The target was a bacterial DUF5615 domain-containing protein.

Target sequence: MRIILDNCTPAPLRRHLVGHEVTLAAQRGWAALSNGDLIKVAESEFDLLITCDRNLRYQQNLTGRTIAILELGVQQWPDLKPLAPMVAQAVDTISPGQYLIILERE

Starting nanobody, numbered sequentially along the chain: QVQLQESGGGLVQPGGSLRLSCAASGRISGRYSGSWFRQAPGKEREFVAVANRSGGRNFYADSVQGRFTVSRDDAKNTVYLQMNSLKPEDTAVYYCAILRSVNGIILRIYWGQGTQVTVSS

Folding the sequences together gives this model.
């Protein structure tokens, strides 16, 4: 898949996404975009957005979009690193247009 | 609710082999990925292997690559870990984990209770 990591998503995560094309939002000059603007520019070029923004699904109308979204419940690399293989499994599971949250804290 | 039970652990000499099983009970229909983690005394839990769902590549930690093989039997809702050429450094409690959607949005990691593997002469 063609994957974009938003600015809050730790860049070292991409080492666990072997077999995918991973782009950081900052590499495209998109680091300061709002959630809505990021989705608009990304949806024609990317299959999956990985984000730590917990409010994305409440702020945006995602109906009918084909870009998948994976929300991470943690955003600090030391907390994410031991579970990065589980994030990679979620990436392999997610389908077009799907919104999933992994590592949700209770 | 999904419950996981590991089995097949035990005491084995260096160079020996063990096969771990992780059986899922409860409602576990649909697609899932099964993985193995381990935790040695005084250390953090570390990733060992993942059996990705149909068509996916299995993945292994560098420390076990070439010695361990993960597989699955979807008819039995069971994930296996074949451990060959065991070393004392492999001594740990081994945990199975399954990643599964709870409500179509939240993916939850389900952990087993663990099975002890001890590699010692």
């Amino acid at each position: 898949m063609r994957i974009i990591l938003d600015n809050c998503t730790p860049a070292p995560l991409r080492r666990h996404l072997v077999g995918h094309e991973v782009t950081l939002a900052a590499q495209r000059g998109w680091a300061a975009l709002s959630n809505g603007d990021l989705i608009k520019v990304a949806e024609s070029e990317f299959d999956l957005l990985i984000t730590c923004d917990r409010n994305l699904r409440y702020q945006q109308n995602l109906t009918g979009r084909t870009i998948a979204i994976l929300e991470l419940g943690v955003q600090q690399w030391p907390d994410l690193k031991p579970l990065a293989p589980m994030v990679a499994q979620a990436v392999d599971t997610i389908s077009p247009g799907q919104y999933l949250i992994i590592l949700e804290r209770e | 609710q999904v419950q996981l039970q590991e089995s097949g652990g035990g005491l084995v000499q260096p160079g020996g082999s063990l096969r771990l099983s992780c059986a899922a009970s409860g409602r576990i229909s649909g697609r899932y990925s099964g993985s193995w983690f381990r935790q040695a005394p005084g250390k953090e839990r570390e990733f060992v292997a993942v059996a990705n769902r149909s068509g996916g590549r299995n993945f292994y930690a560098d420390s076990v690559q070439g010695r361990f093989t993960v597989s699955r039997d979807d008819a039995k809702n069971t994930v296996y870990l074949q451990m060959n050429s065991l070393k004392p450094e492999d001594t740990a409690v081994y945990y199975c984990a399954i990643l599964r959607s709870v409500n179509g949005i939240i993916l939850r990691i389900y952990w087993g209770q663990g099975t002890q593997v001890t590699v010692s002469s």

All structures, and all gains, losses and neutral effects on binding, were computed rather than measured.

## Mutant 1: R53P

The predicted effect of R53P on binding, judged against the starting design as parent, was a reduction. Arg53 in the binder's CDR2 had hydrogen-bonded to the backbone of target Asp92. Proline cannot donate that bond and constrains the loop, which may explain why the mutant could not be placed reliably.

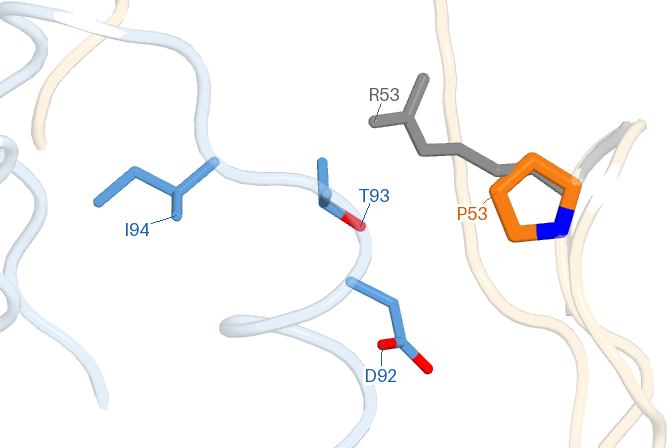
R53P overlaid on the parent's pose near target Asp92, Thr93 and Ile94, with the old side chain gray, the new one orange and target residues blue. These views use one predicted model apiece and draw its polar contacts as dashes; the description keeps to bonds found in a majority of the models.

## Mutant 2: G34Q and I106F

With G34Q and I106F, the binder was predicted to hold the target far more loosely. Gly34 in CDR1 had grazed target Gln89, while Ile106 in CDR3 had rested against target Glu104. Both edits added bulk, but without a dependable model neither could be singled out.

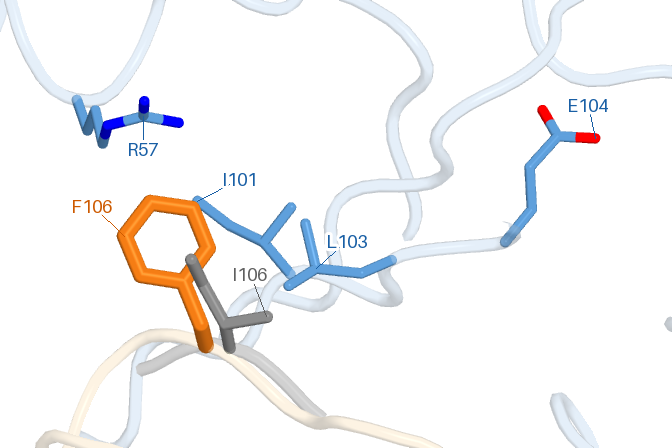
I106F with target Arg57, Ile101, Leu103 and Glu104.

## Mutant 3: G34L

For G34L, computed binding was lower, and the pose was uncertain. Gly34's marginal contact with target Gln89 explained little. The binder may need glycine's small size or backbone freedom here, which would also fit the glutamine mutant.

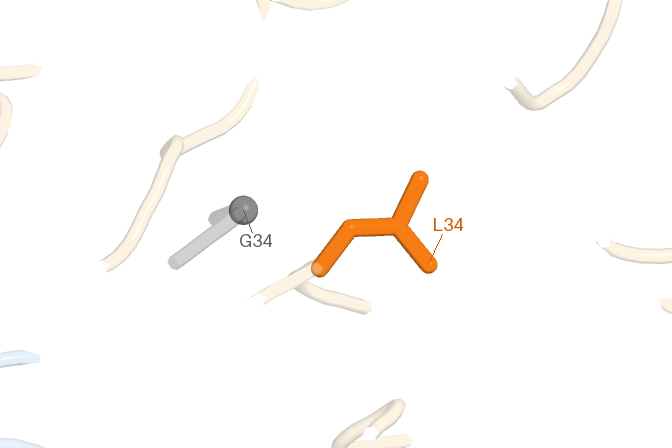
G34L, with no target residue close enough to be drawn.

## Mutant 4: N52L and I105R

The N52L/I105R mutant was expected to bind less tightly than the parent. Asn52 in CDR2 had hydrogen-bonded to target Asp92, which leucine's side chain cannot do. Ile105 in CDR3 had packed against target Arg57 and Ile101 and shared a backbone hydrogen bond with the latter. No reliable complex emerged, and the two effects could not be separated.

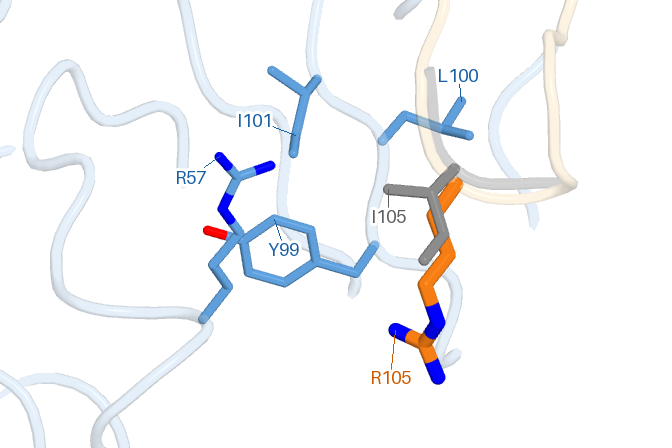
I105R with target Arg57, Tyr99, Leu100 and Ile101.

## Mutant 5: S33L

The S33L mutant was predicted to bind far less avidly than the parent. Ser33 in CDR1 had lain against target Gln89, whereas the leucine mutant had no well-defined pose. Leucine's particular shape may have fitted poorly beside this helix.

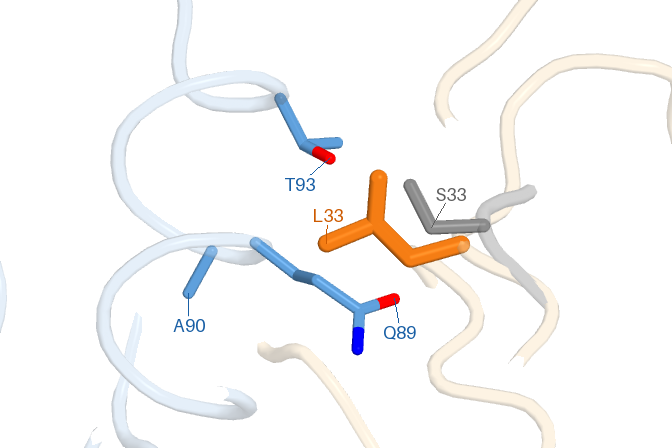
S33L overlaid on the parent's pose near target Gln89, Ala90 and Thr93.

## Mutant 6: S35F

The modelled effect of S35F on binding was a large improvement, and this mutant became the parent. Ser35 in CDR1 had only skimmed target Met86 and Gln89. Phenylalanine packed against both and against Pro85, suggesting that its ring covered a largely nonpolar helical surface that serine had left underused.

Elsewhere, binder Phe37 reached target Pro85, binder Glu44 formed a salt bridge with target Lys81, and binder Asn52 hydrogen-bonded to target Gln89. Binder Arg53 lost its bond to target Asp92, and binder Leu99 and Leu107 lost their packing against target Ala90.

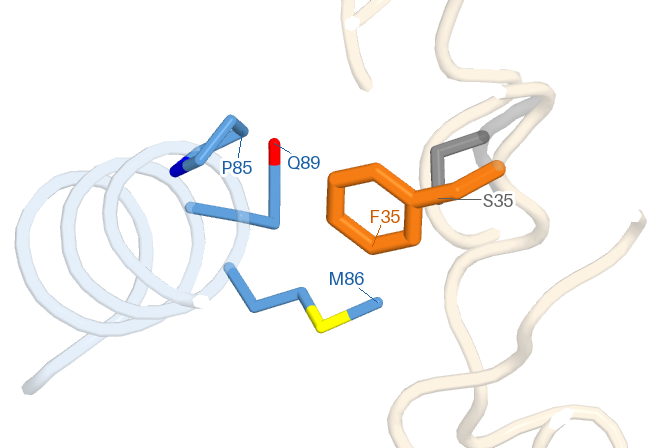
S35F with target Pro85, Met86 and Gln89.

## Mutant 7: A97I

With A97I, the binder was predicted to grip the target much more loosely. Ala97, at the base of CDR3, had lightly touched target Met86. The mutant gave no trustworthy pose, perhaps because the larger, branched side chain crowded its neighbours.

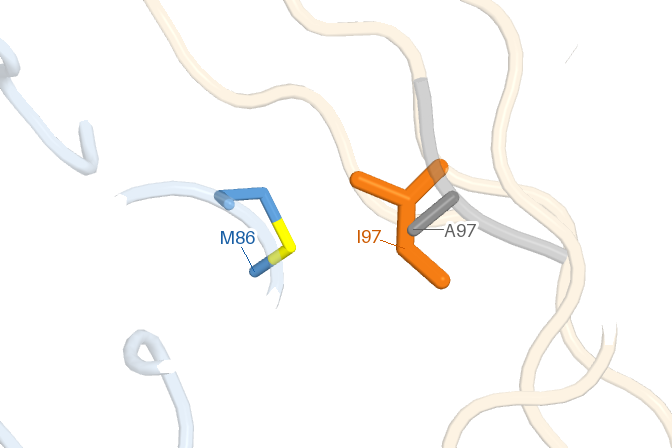
A97I with target Met86.

## Mutant 8: L107H

For L107H, predicted binding was far lower, with no settled pose. Leu107 in CDR3 had packed against target Leu100 and Ile102 while forming backbone hydrogen bonds with Ile101 and Leu103. A flat, polar ring probably suited this aliphatic patch poorly.

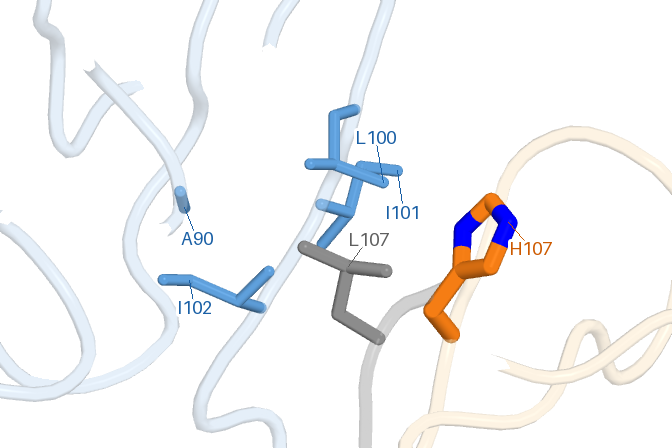
L107H with target Ala90, Leu100, Ile101 and Ile102.

## Mutant 9: R108Y

The R108Y mutant was expected to bind about as well as the parent, and was not kept. Arg108 in CDR3 had packed against target Leu103 and hydrogen-bonded to the backbone of Glu104. Tyrosine lost that bond but lay against both Leu103 and Arg105, apparently an even trade.

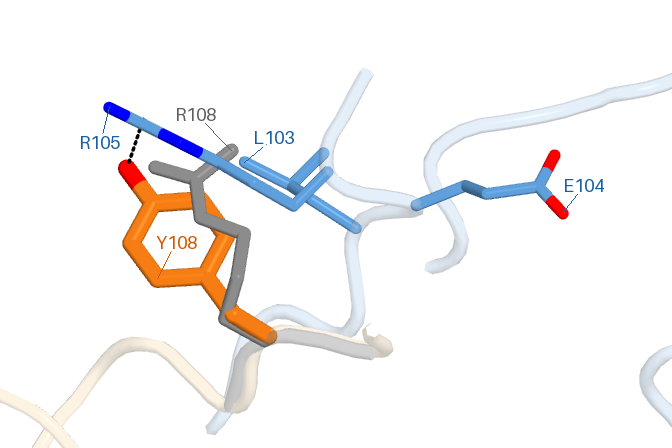
R108Y with target Leu103, Glu104 and Arg105.

## Mutant 10: I105R

The I105R mutant was predicted to bind about as avidly as the parent, which was retained. Like isoleucine, arginine packed against target Ile101 and kept the backbone hydrogen bond to it, a bond that needs no particular side chain. This cast suspicion on N52L in mutant 4, although the parents differed.

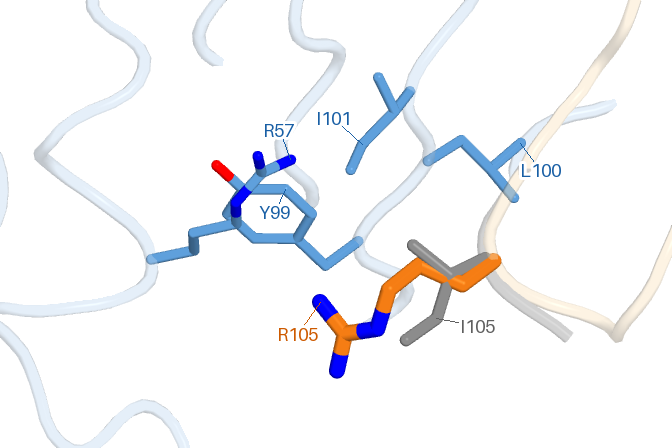
I105R with target Arg57, Tyr99, Leu100 and Ile101.

## Mutant 11: I106Y and L107M

The computed effect of I106Y with L107M on binding was a reduction. Binder Ile106 had brushed target Ile101 and Leu103, and tyrosine packed against Ile101 alone. Methionine kept Leu107's packing against target Leu100 and Ile102 and its backbone bond to Ile101, but lost the bond to Leu103. Poorer pairing with the target strand, from either edit, was a plausible cause.

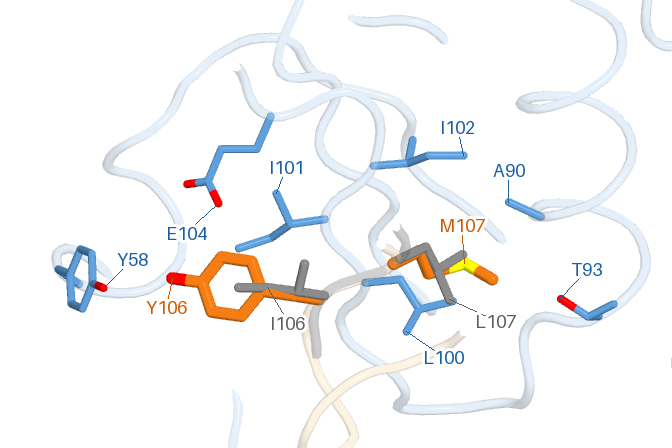
I106Y and L107M with target Tyr58, Ala90, Thr93, Leu100, Ile101, Ile102 and Glu104.

## Mutant 12: S33T and L107F

With S33T and L107F, the binder was modelled as binding far more loosely, without a reliable pose. In this parent, Ser33 only grazed target Gln89, whereas Leu107 was closely engaged with target Leu100 and Ile102. Another ring misfitting at 107 would match the histidine result, but threonine could have contributed.

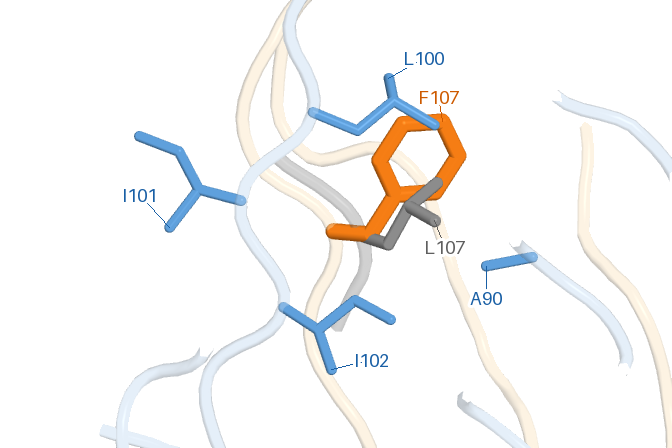
L107F with target Ala90, Leu100, Ile101 and Ile102.

## Mutant 13: I109L

For I109L, predicted binding was much lower, and the complex was uncertain. Ile109 in CDR3 had packed against target Leu83, Met86, Ile102 and Glu104, with backbone hydrogen bonds to Leu103 and Arg105. Since leucine is the same size and similarly hydrophobic, isoleucine's β-branched shape and preference for strands probably mattered.

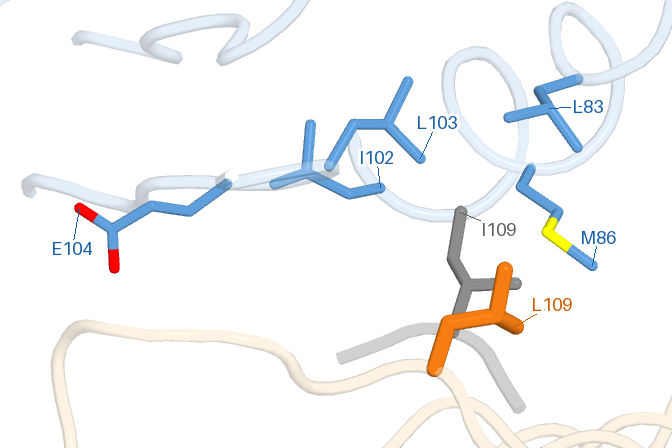
I109L with target Leu83, Met86, Ile102, Leu103 and Glu104.

## Mutant 14: S33K and L99K

The S33K/L99K mutant was expected to bind far less tightly than the parent and could not be positioned with confidence. Binder Ser33 had made little contact with target Gln89, while Leu99 in CDR3 had packed against target Met86 and Ile102. Burying a charge against that nonpolar pair could be costly, although L99K was not tested alone.

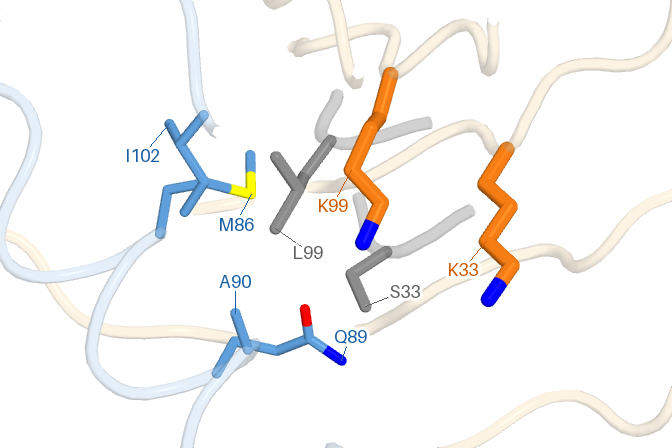
S33K and L99K with target Met86, Gln89, Ala90 and Ile102.

## Mutant 15: S33I and S101R

The S33I/S101R mutant was predicted to bind more avidly than the parent, and replaced it. Ile33 packed against target Gln89, which serine had merely skimmed. In CDR3, Ser101 had made no consistent contact, and arginine just reached target Gln98 and Leu100. Binder Ile105 also gained packing against target Tyr99, and binder Leu107 regained target Ala90. Neither edit was isolated, and the contrast with S33L could reflect shape, the accompanying edit or the different parent.

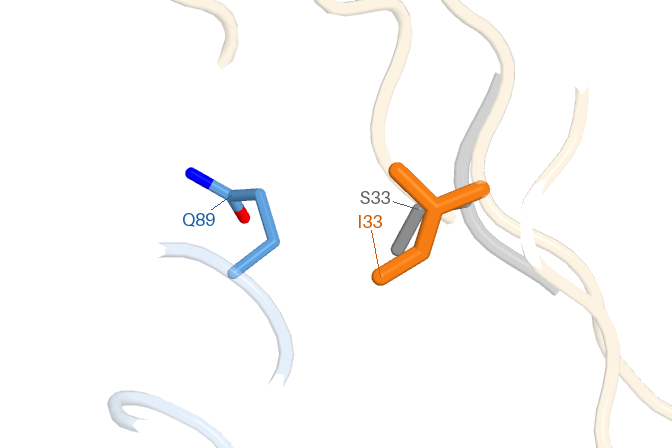
S33I with target Gln89.

## Mutant 16: R108M

The predicted effect of R108M on binding was an improvement, and the edit was kept. In this parent, Arg108 had packed against target Leu103 and Arg105, hydrogen-bonded to the Glu104 backbone and formed a salt bridge with Glu106. Methionine retained only the packing, while binder Trp111 gained packing against target Glu104. Given the neutral tyrosine result, arginine's polar bonds appeared dispensable, and a flexible, uncharged chain may have fitted best beside the target's Leu103 and positively charged Arg105.

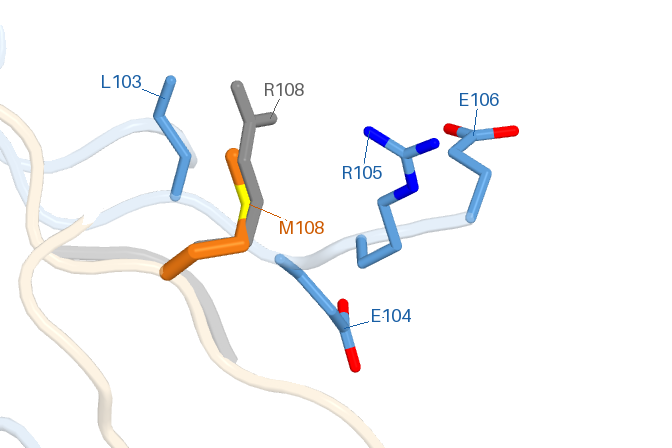
R108M with target Leu103, Glu104, Arg105 and Glu106.

## Final design and target preferences

The best design carried S33I, S35F, S101R and R108M. It was predicted to bind far better than the starting nanobody, with a confidently modelled interface.

Final sequence: QVQLQESGGGLVQPGGSLRLSCAASGRISGRYIGFWFRQAPGKEREFVAVANRSGGRNFYADSVQGRFTVSRDDAKNTVYLQMNSLKPEDTAVYYCAILRRVNGIILMIYWGQGTQVTVSS

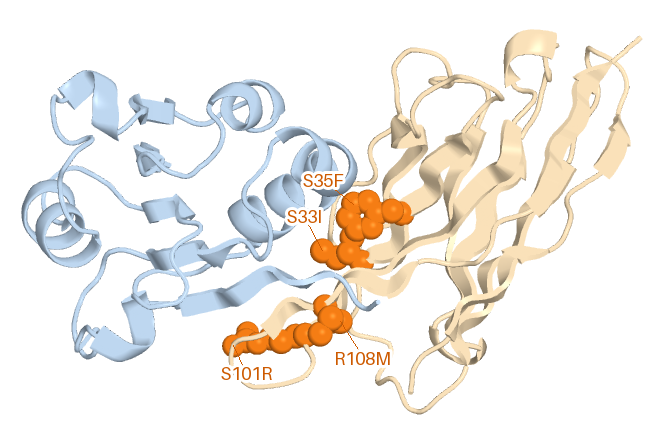
The whole final complex, with the target pale blue, the binder pale orange and side chains differing from the start as orange spheres.

The predictions favored nonpolar coverage of the target helix at Pro85, Met86 and Gln89. An aromatic ring at binder position 35 gave the largest gain, alongside Phe37, Phe47, Val50 and Ile33, with binder Glu44 pairing with target Lys81.

They also favored a CDR3 bonded backbone to backbone with target Ile101, Leu103 and Arg105, through binder positions 105, 107 and 109. The preferred side chains were aliphatic and specific in shape: leucine at 107 against target Leu100 and Ile102, isoleucine at 109 against target Leu83, Met86 and Ile102, and probably leucine at 99. Binder position 108 did best with methionine, while 105 tolerated arginine.

The predictions disfavored added bulk at binder positions 34 and 97, proline at 53, histidine at 107, and leucine at 33 or 109. Phenylalanine or methionine at 107, lysine at 99 and leucine at 52 were also suspect, but were tested only alongside other edits.